# Editing a nanobody against a peptidase

The target is a peptidase, or possibly one domain of it: MIASFRHKGLKKLYEQGDRSKIAADYADKIERILARLDQAADPADMDLPGYRLHGLKGDLKGFWSVTVSGNWRIIFRFDDGHADDVDLIDYH

The starting nanobody, numbered sequentially along its chain: QVQLQESGGGLVQAGGSLRLSCAASGNVGGISNMGWYRQAPGKEREFVAGINEVRIGYADSVKGRFTISRDNAKNTVYLQMNSLKPEDTAVYYCAARHAVLLRFYWGQGTQVTVSS

All structures and effects of sequence changes described here come from computational prediction, and none has been measured.

## Step 1: V100F

With V100F, predicted binding to the target gets better. The starting nanobody has no reliable pose, whereas this variant settles into one. The new CDR3 phenylalanine makes no lasting contact with the target, so its effect may be indirect, perhaps through the shape of the loop. V100F becomes the parent.

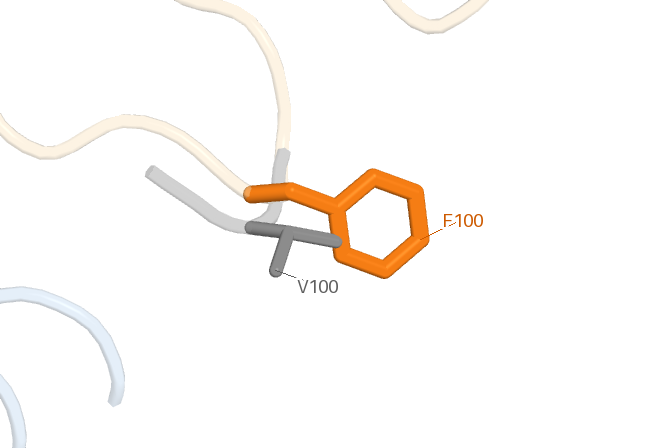
V100F, with the old side chain gray and the new one orange; target residues, blue in these close-ups, are too distant to appear here. Dashes in these pictures mark polar contacts in a single prediction; the description keeps to bonds found in a majority of the models.

## Step 2: S32R/R103N

Versus the parent, S32R/R103N is predicted to bind worse. In the parent, S32 in CDR1 grazes the target's Q39, and R103 in CDR3 brushes the target's Y14, Q16 and G17. The variant has no dependable pose, and these light contacts don't reveal which edit is responsible. Both are dropped.

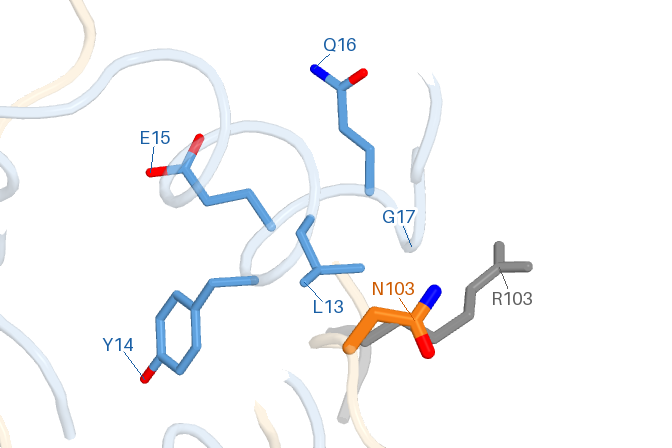
R103N with target residues L13 through G17.

## Step 3: I56Y/R103N

The I56Y/R103N variant is a drop, with weaker predicted binding. I56 in CDR2 only skims the target's D80 before the edit, and afterward the pose is uncertain. Two setbacks now share R103N, hinting that the long, charged arginine is useful, although this edit has not been isolated.

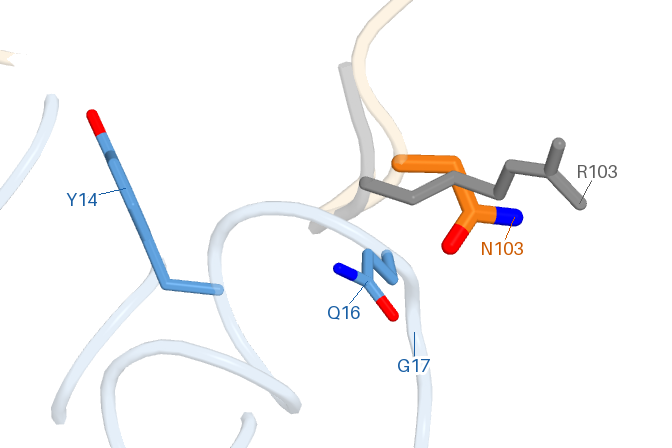
R103N with the target's Y14, Q16 and G17.

## Step 4: R97W/L102I

For R97W/L102I, predicted binding gets far worse, and no reliable pose remains. The parent's R97 packs against the target's Y14 and forms a salt bridge with its D38, while L102 nestles among the target's L13, Y14, E31, L34 and A35.

Tryptophan cannot supply the positive charge, and isoleucine branches closer to the backbone than leucine does. Either CDR3 change could spoil the fit, and neither is kept.

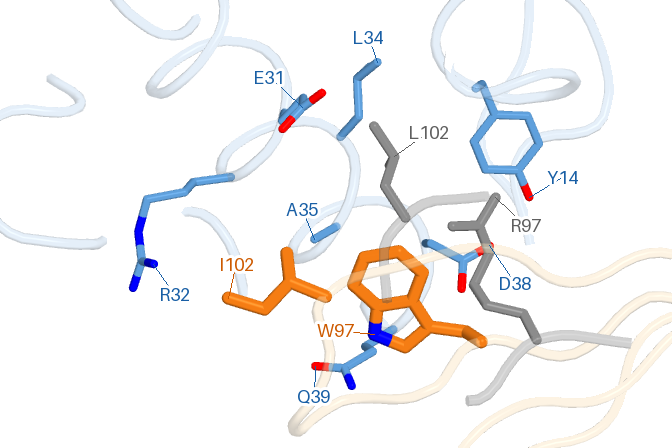
R97W/L102I with target residues including Y14, E31, L34, A35 and D38.

## Step 5: N33H/G57L/R97G

Compared with the parent, N33H/G57L/R97G is expected to bind worse. The target's D38 has had two partners: N33 in CDR1, through a hydrogen bond, and R97, through the salt bridge. Both are replaced, while leucine adds bulk where G57 sat lightly against the target's D80 and H82.

The model cannot place this variant with confidence. Losing R97 is a plausible cause, though only one of three, and the parent stays.

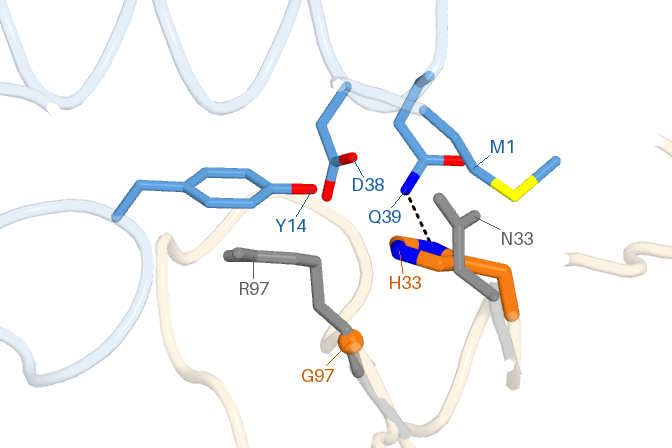
N33H and R97G with the target's M1, Y14, D38 and Q39.

## Step 6: I51Y/N52M/G57K

The I51Y/N52M/G57K variant is set aside, as it is predicted to bind worse. These CDR2 positions contribute little contact in the parent: I51 has no stable partner, N52 grazes the target's M1, and G57 skims its D80 and H82. All three grow larger and the pose becomes unreliable, which may reflect crowding or an altered loop.

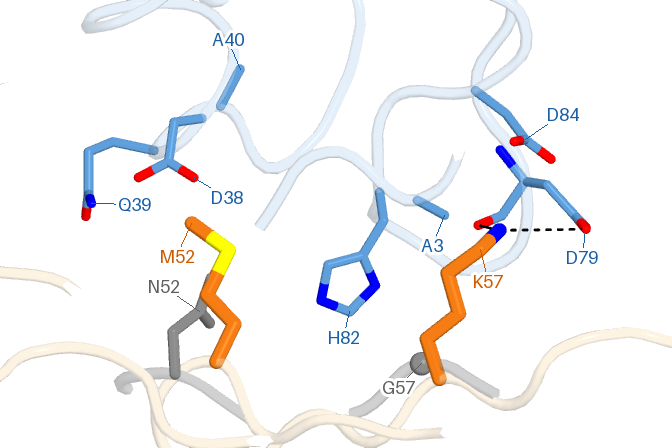
N52M and G57K with target residues including A3, D38, D79, H82 and D84.

## Step 7: R55Q/I56Y

With R55Q/I56Y, predicted binding stays about where it was. R55 in CDR2 rests against the target's G81, whereas glutamine hydrogen-bonds to the target backbone at A40 and G81 and packs against A41. Y56 finds no regular partner.

The new bonds bring no net gain, so the parent stays. Because I56Y is tolerated here, R103N looks the likelier problem in step 3.

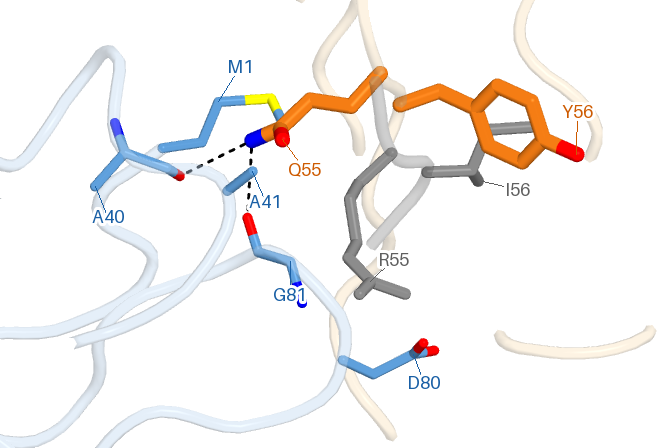
R55Q/I56Y with the target's M1, A40, A41, D80 and G81.

## Step 8: I51T

Versus the parent, I51T is predicted to bind about equally well. The smaller, polar threonine just reaches the target's M1, where isoleucine had no lasting contact, and the binder's R55 gains a hydrogen bond to the target's A41 backbone. Neither appears to matter much, and I51 is retained.

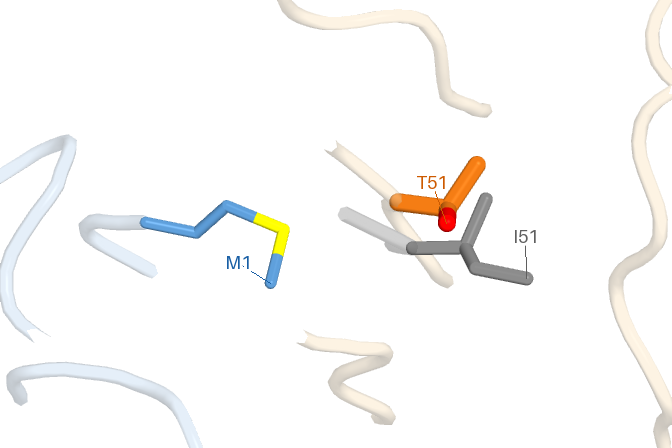
I51T beside the target's M1.

## Step 9: V54R/L102F

The V54R/L102F variant is a keeper, with stronger predicted binding. V54 in CDR2 had no consistent contact, but arginine is long enough to lie against the target's A41 and form a salt bridge with its D45. F102 brings a larger, flat, nonpolar side chain to leucine's old patch, contacting the target's L13, Y14, E31 and L34.

Both edits make chemical sense, and either could account for the gain. They enter the parent together.

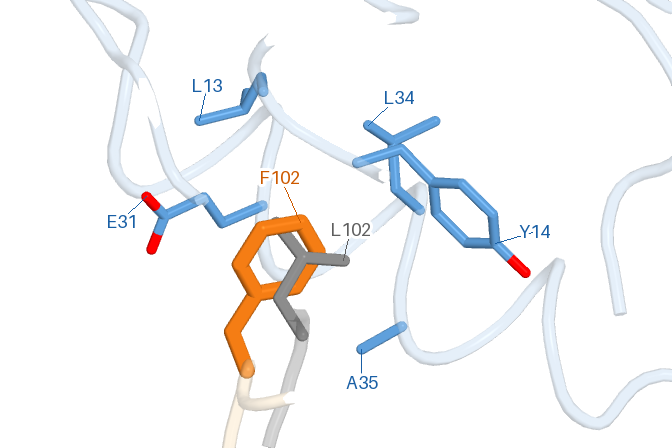
L102F with the target's L13, Y14, E31, L34 and A35.

## Step 10: F100G/L101E

When it comes to F100G/L101E, predicted binding gets worse. In the current parent, F100 only grazes the target's Q39 and L101 has no stable contact; neither replacement finds a partner. Elsewhere, the binder's N33 gains a hydrogen bond to Q39, but its F104 stops packing against the target's E15.

A flexible glycine and a new negative charge may unsettle CDR3, consistent with an indirect role for F100. The pair is discarded.

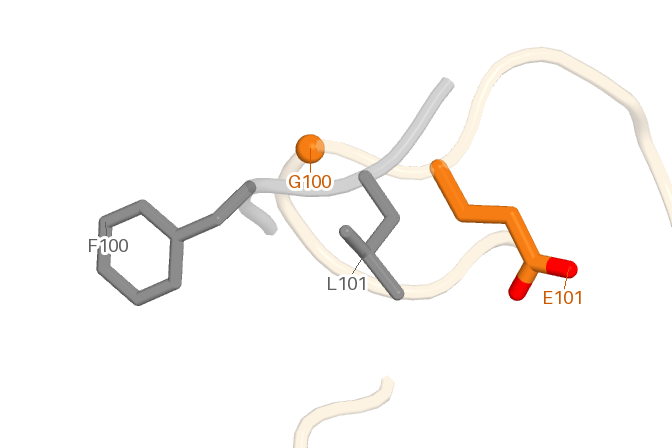
F100G/L101E, with no target residue near enough to be drawn.

## Step 11: G29Y/F104N

Against the parent, G29Y/F104N is expected to bind about as well. Position 29 in CDR1 has no steady contact before or after. In CDR3, F104 packs against the target's Y14 and E15, which the smaller asparagine only brushes, while the binder's R97 gains a hydrogen bond to Y14. The ring at 104 seems dispensable, but with no gain the parent is unchanged.

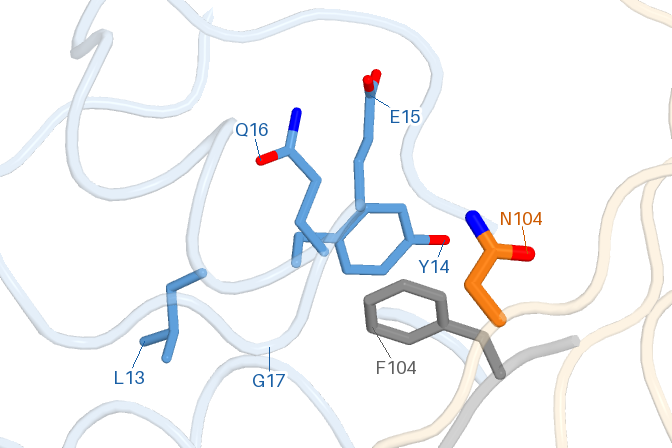
F104N with target residues L13 through G17.

## Step 12: S32R/F104W

The S32R/F104W variant is dropped, with far weaker predicted binding and no trustworthy pose. Arginine replaces a serine that hardly reaches the target's Q39, and tryptophan replaces the ring lying against its Y14 and E15. The larger ring may not fit, but S32R was also present in step 2, so the cause remains open.

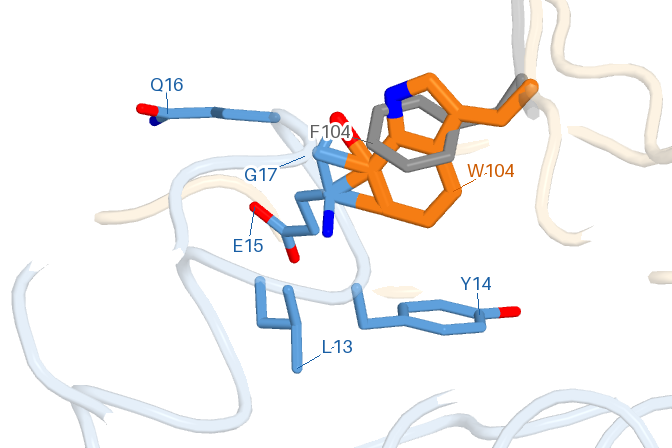
F104W with target residues L13 through G17.

## Step 13: N33S/H98L/F104N

With N33S/H98L/F104N, predicted binding gets better. N104 packs against the target's E15, and the two residues now share a backbone-to-backbone hydrogen bond, while the binder's W106 loses its bond to that backbone. S33 gives up asparagine's packing on the target's M1 and its hydrogen bonds to D38. L98 loses histidine's faint contact with the target's Q39.

Other binder residues gain: R54 hydrogen-bonds to the Q39 backbone, R55 forms a salt bridge with D80, and R103 packs against Q16. This suggests the nanobody has settled slightly differently. No single edit can take the credit, and all three carry forward.

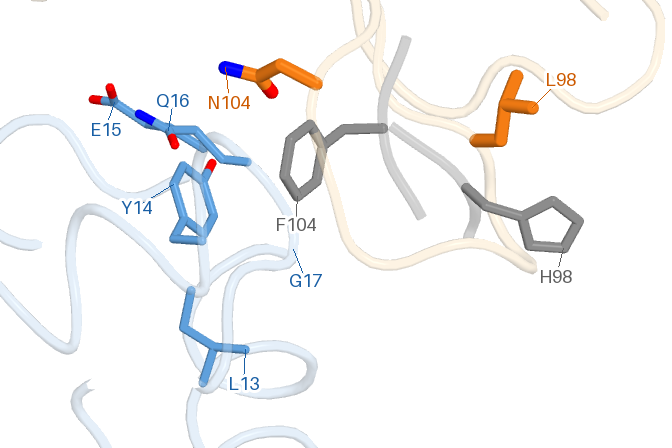
H98L and F104N with target residues L13 through G17.

## Step 14: I56T

Versus the parent, I56T is predicted to bind about equally well. Isoleucine skims the target's M1 and D80, and threonine only M1. The binder's K63 switches its salt bridge from D80 to D79, R54 and R55 lose theirs to D45 and D80, and W106 regains its bond to the E15 backbone.

These exposed charge pairs seem able to shift at little net cost. The edit is not kept.

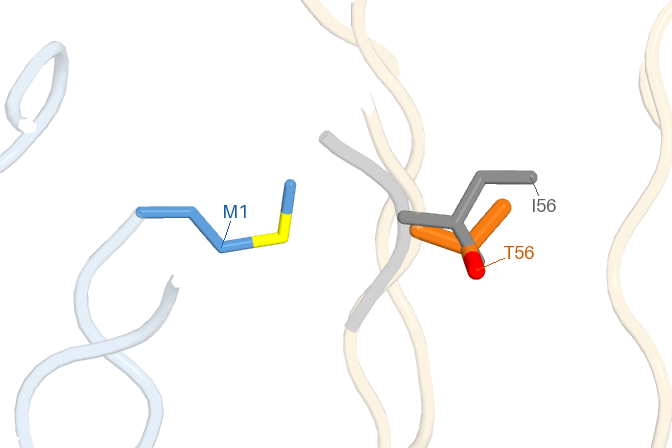
I56T beside the target's M1.

## Step 15: R97K/F102Y

The R97K/F102Y variant is a drop, predicted to bind far worse. Lysine still lies against the target's Y14 and D38, but loses arginine's salt bridge to D38 and hydrogen bond to the Y14 backbone. Y102 keeps only the target's E31 and A35, losing L13, Y14 and L34.

Both edits look conservative. Yet lysine lacks arginine's broad hydrogen-bonding tip, and tyrosine brings a hydroxyl to a largely nonpolar patch, so either could explain the loss.

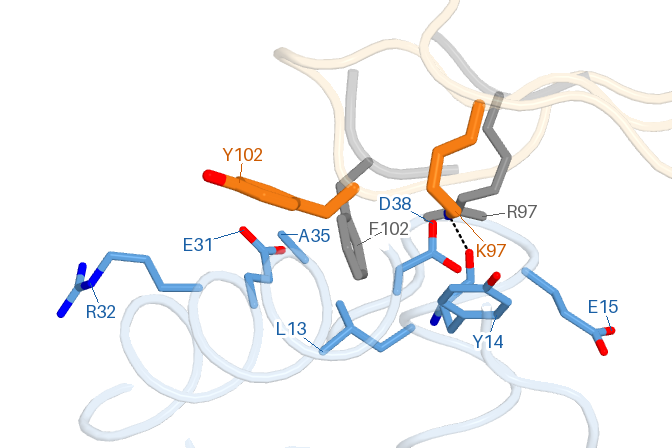
R97K/F102Y with target residues including L13, Y14, E31, A35 and D38.

## Step 16: G57K/F102D

For G57K/F102D, predicted binding gets far worse. K57 makes many new contacts, packing against the target's A3 and H82, hydrogen-bonding to its D79 backbone and forming salt bridges with D79 and D84. D102, however, abandons the nonpolar patch and puts a negative charge beside the target's E31.

Lost packing and charge repulsion at 102 are the likeliest explanation, though the binder also loses the R54 and R55 salt bridges and Y58's backbone bond to H82. The parent stays.

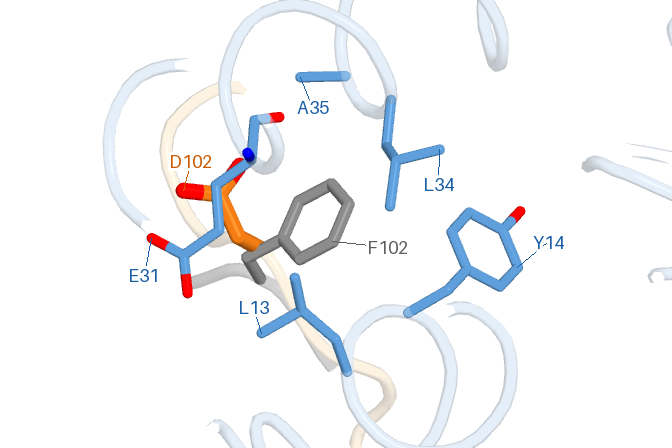
F102D with the target's L13, Y14, E31, L34 and A35.

## Step 17: R55G

Compared with the parent, R55G is predicted to bind better. Arginine packed against the target's A41 and G81 and formed a salt bridge with D80, while glycine merely grazes M1. The contacts don't explain the gain; glycine may let CDR2 turn more comfortably. R55G joins the parent.

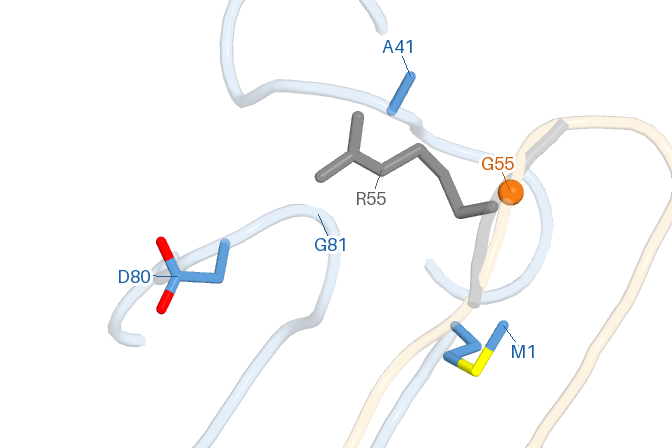
R55G with the target's M1, A41, D80 and G81.

## Step 18: G30S/S32R

The G30S/S32R variant is a keeper, with better predicted binding. Position 30 has no regular contact either way, and R32 only brushes the target's Q39, as serine did, leaving the improvement unexplained. S32R is evidently tolerated here, so steps 2 and 12 may reflect its companion edits or the earlier parents.

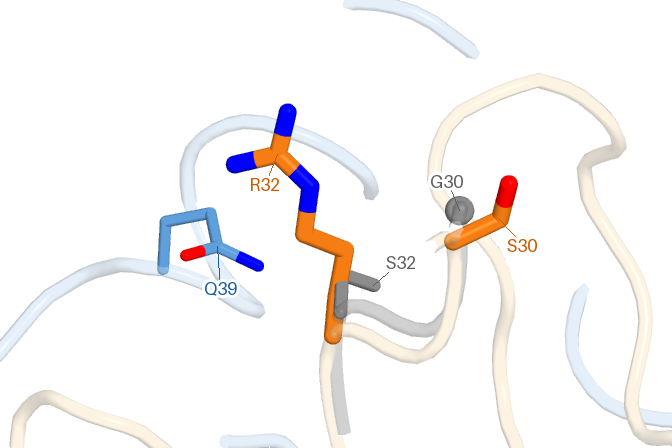
G30S/S32R with the target's Q39.

## The final design

The best design overall carries G30S/S32R/N33S/V54R/R55G/H98L/V100F/L102F/F104N. It has a confidently modelled interface and is predicted to bind far better than the start.

Its sequence: QVQLQESGGGLVQAGGSLRLSCAASGNVGSIRSMGWYRQAPGKEREFVAGINERGIGYADSVKGRFTISRDNAKNTVYLQMNSLKPEDTAVYYCAARLAFLFRNYWGQGTQVTVSS

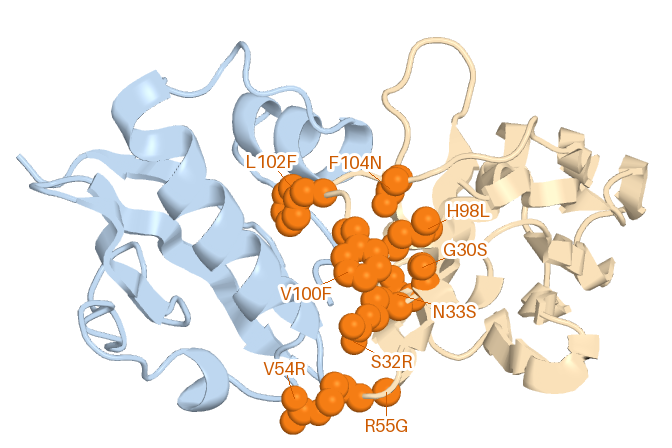
The final complex, with the target pale blue, the binder pale orange and side chains that differ from the start as orange spheres.

## What this target wants

The predictions favor an interface centered on CDR3. Binder position 102 suits a large nonpolar side chain, here phenylalanine, against the target's L13, Y14, E31, L34 and A35. Position 97 suits arginine, which engages both Y14 and D38. Beside them, R103 rests on the target's Q16, and a compact N104 pairs its backbone with E15. Phenylalanine at 100 is favored despite little direct contact.

In CDR2, the predictions favor arginine at 54, reaching the target's Q39, A41 and D45, with glycine at 55. The backbone of Y58 bonds to the target's H82. The framework completes the modelled interface: Y37 and W106 pack against the target's E15, F47 covers M1 and A3, the R45 backbone bonds to K11, and E44 and K63 form salt bridges with K8 and D80.

The predictions argue against replacing R97, putting a polar or acidic group at 102, shortening R103 to asparagine, or enlarging 104 to tryptophan, although each was tried only alongside other edits. Nor do they reward contacts for their own sake: extra bonds from positions 55 and 57 come with no net gain, while removing the side chain at 55 improves predicted binding.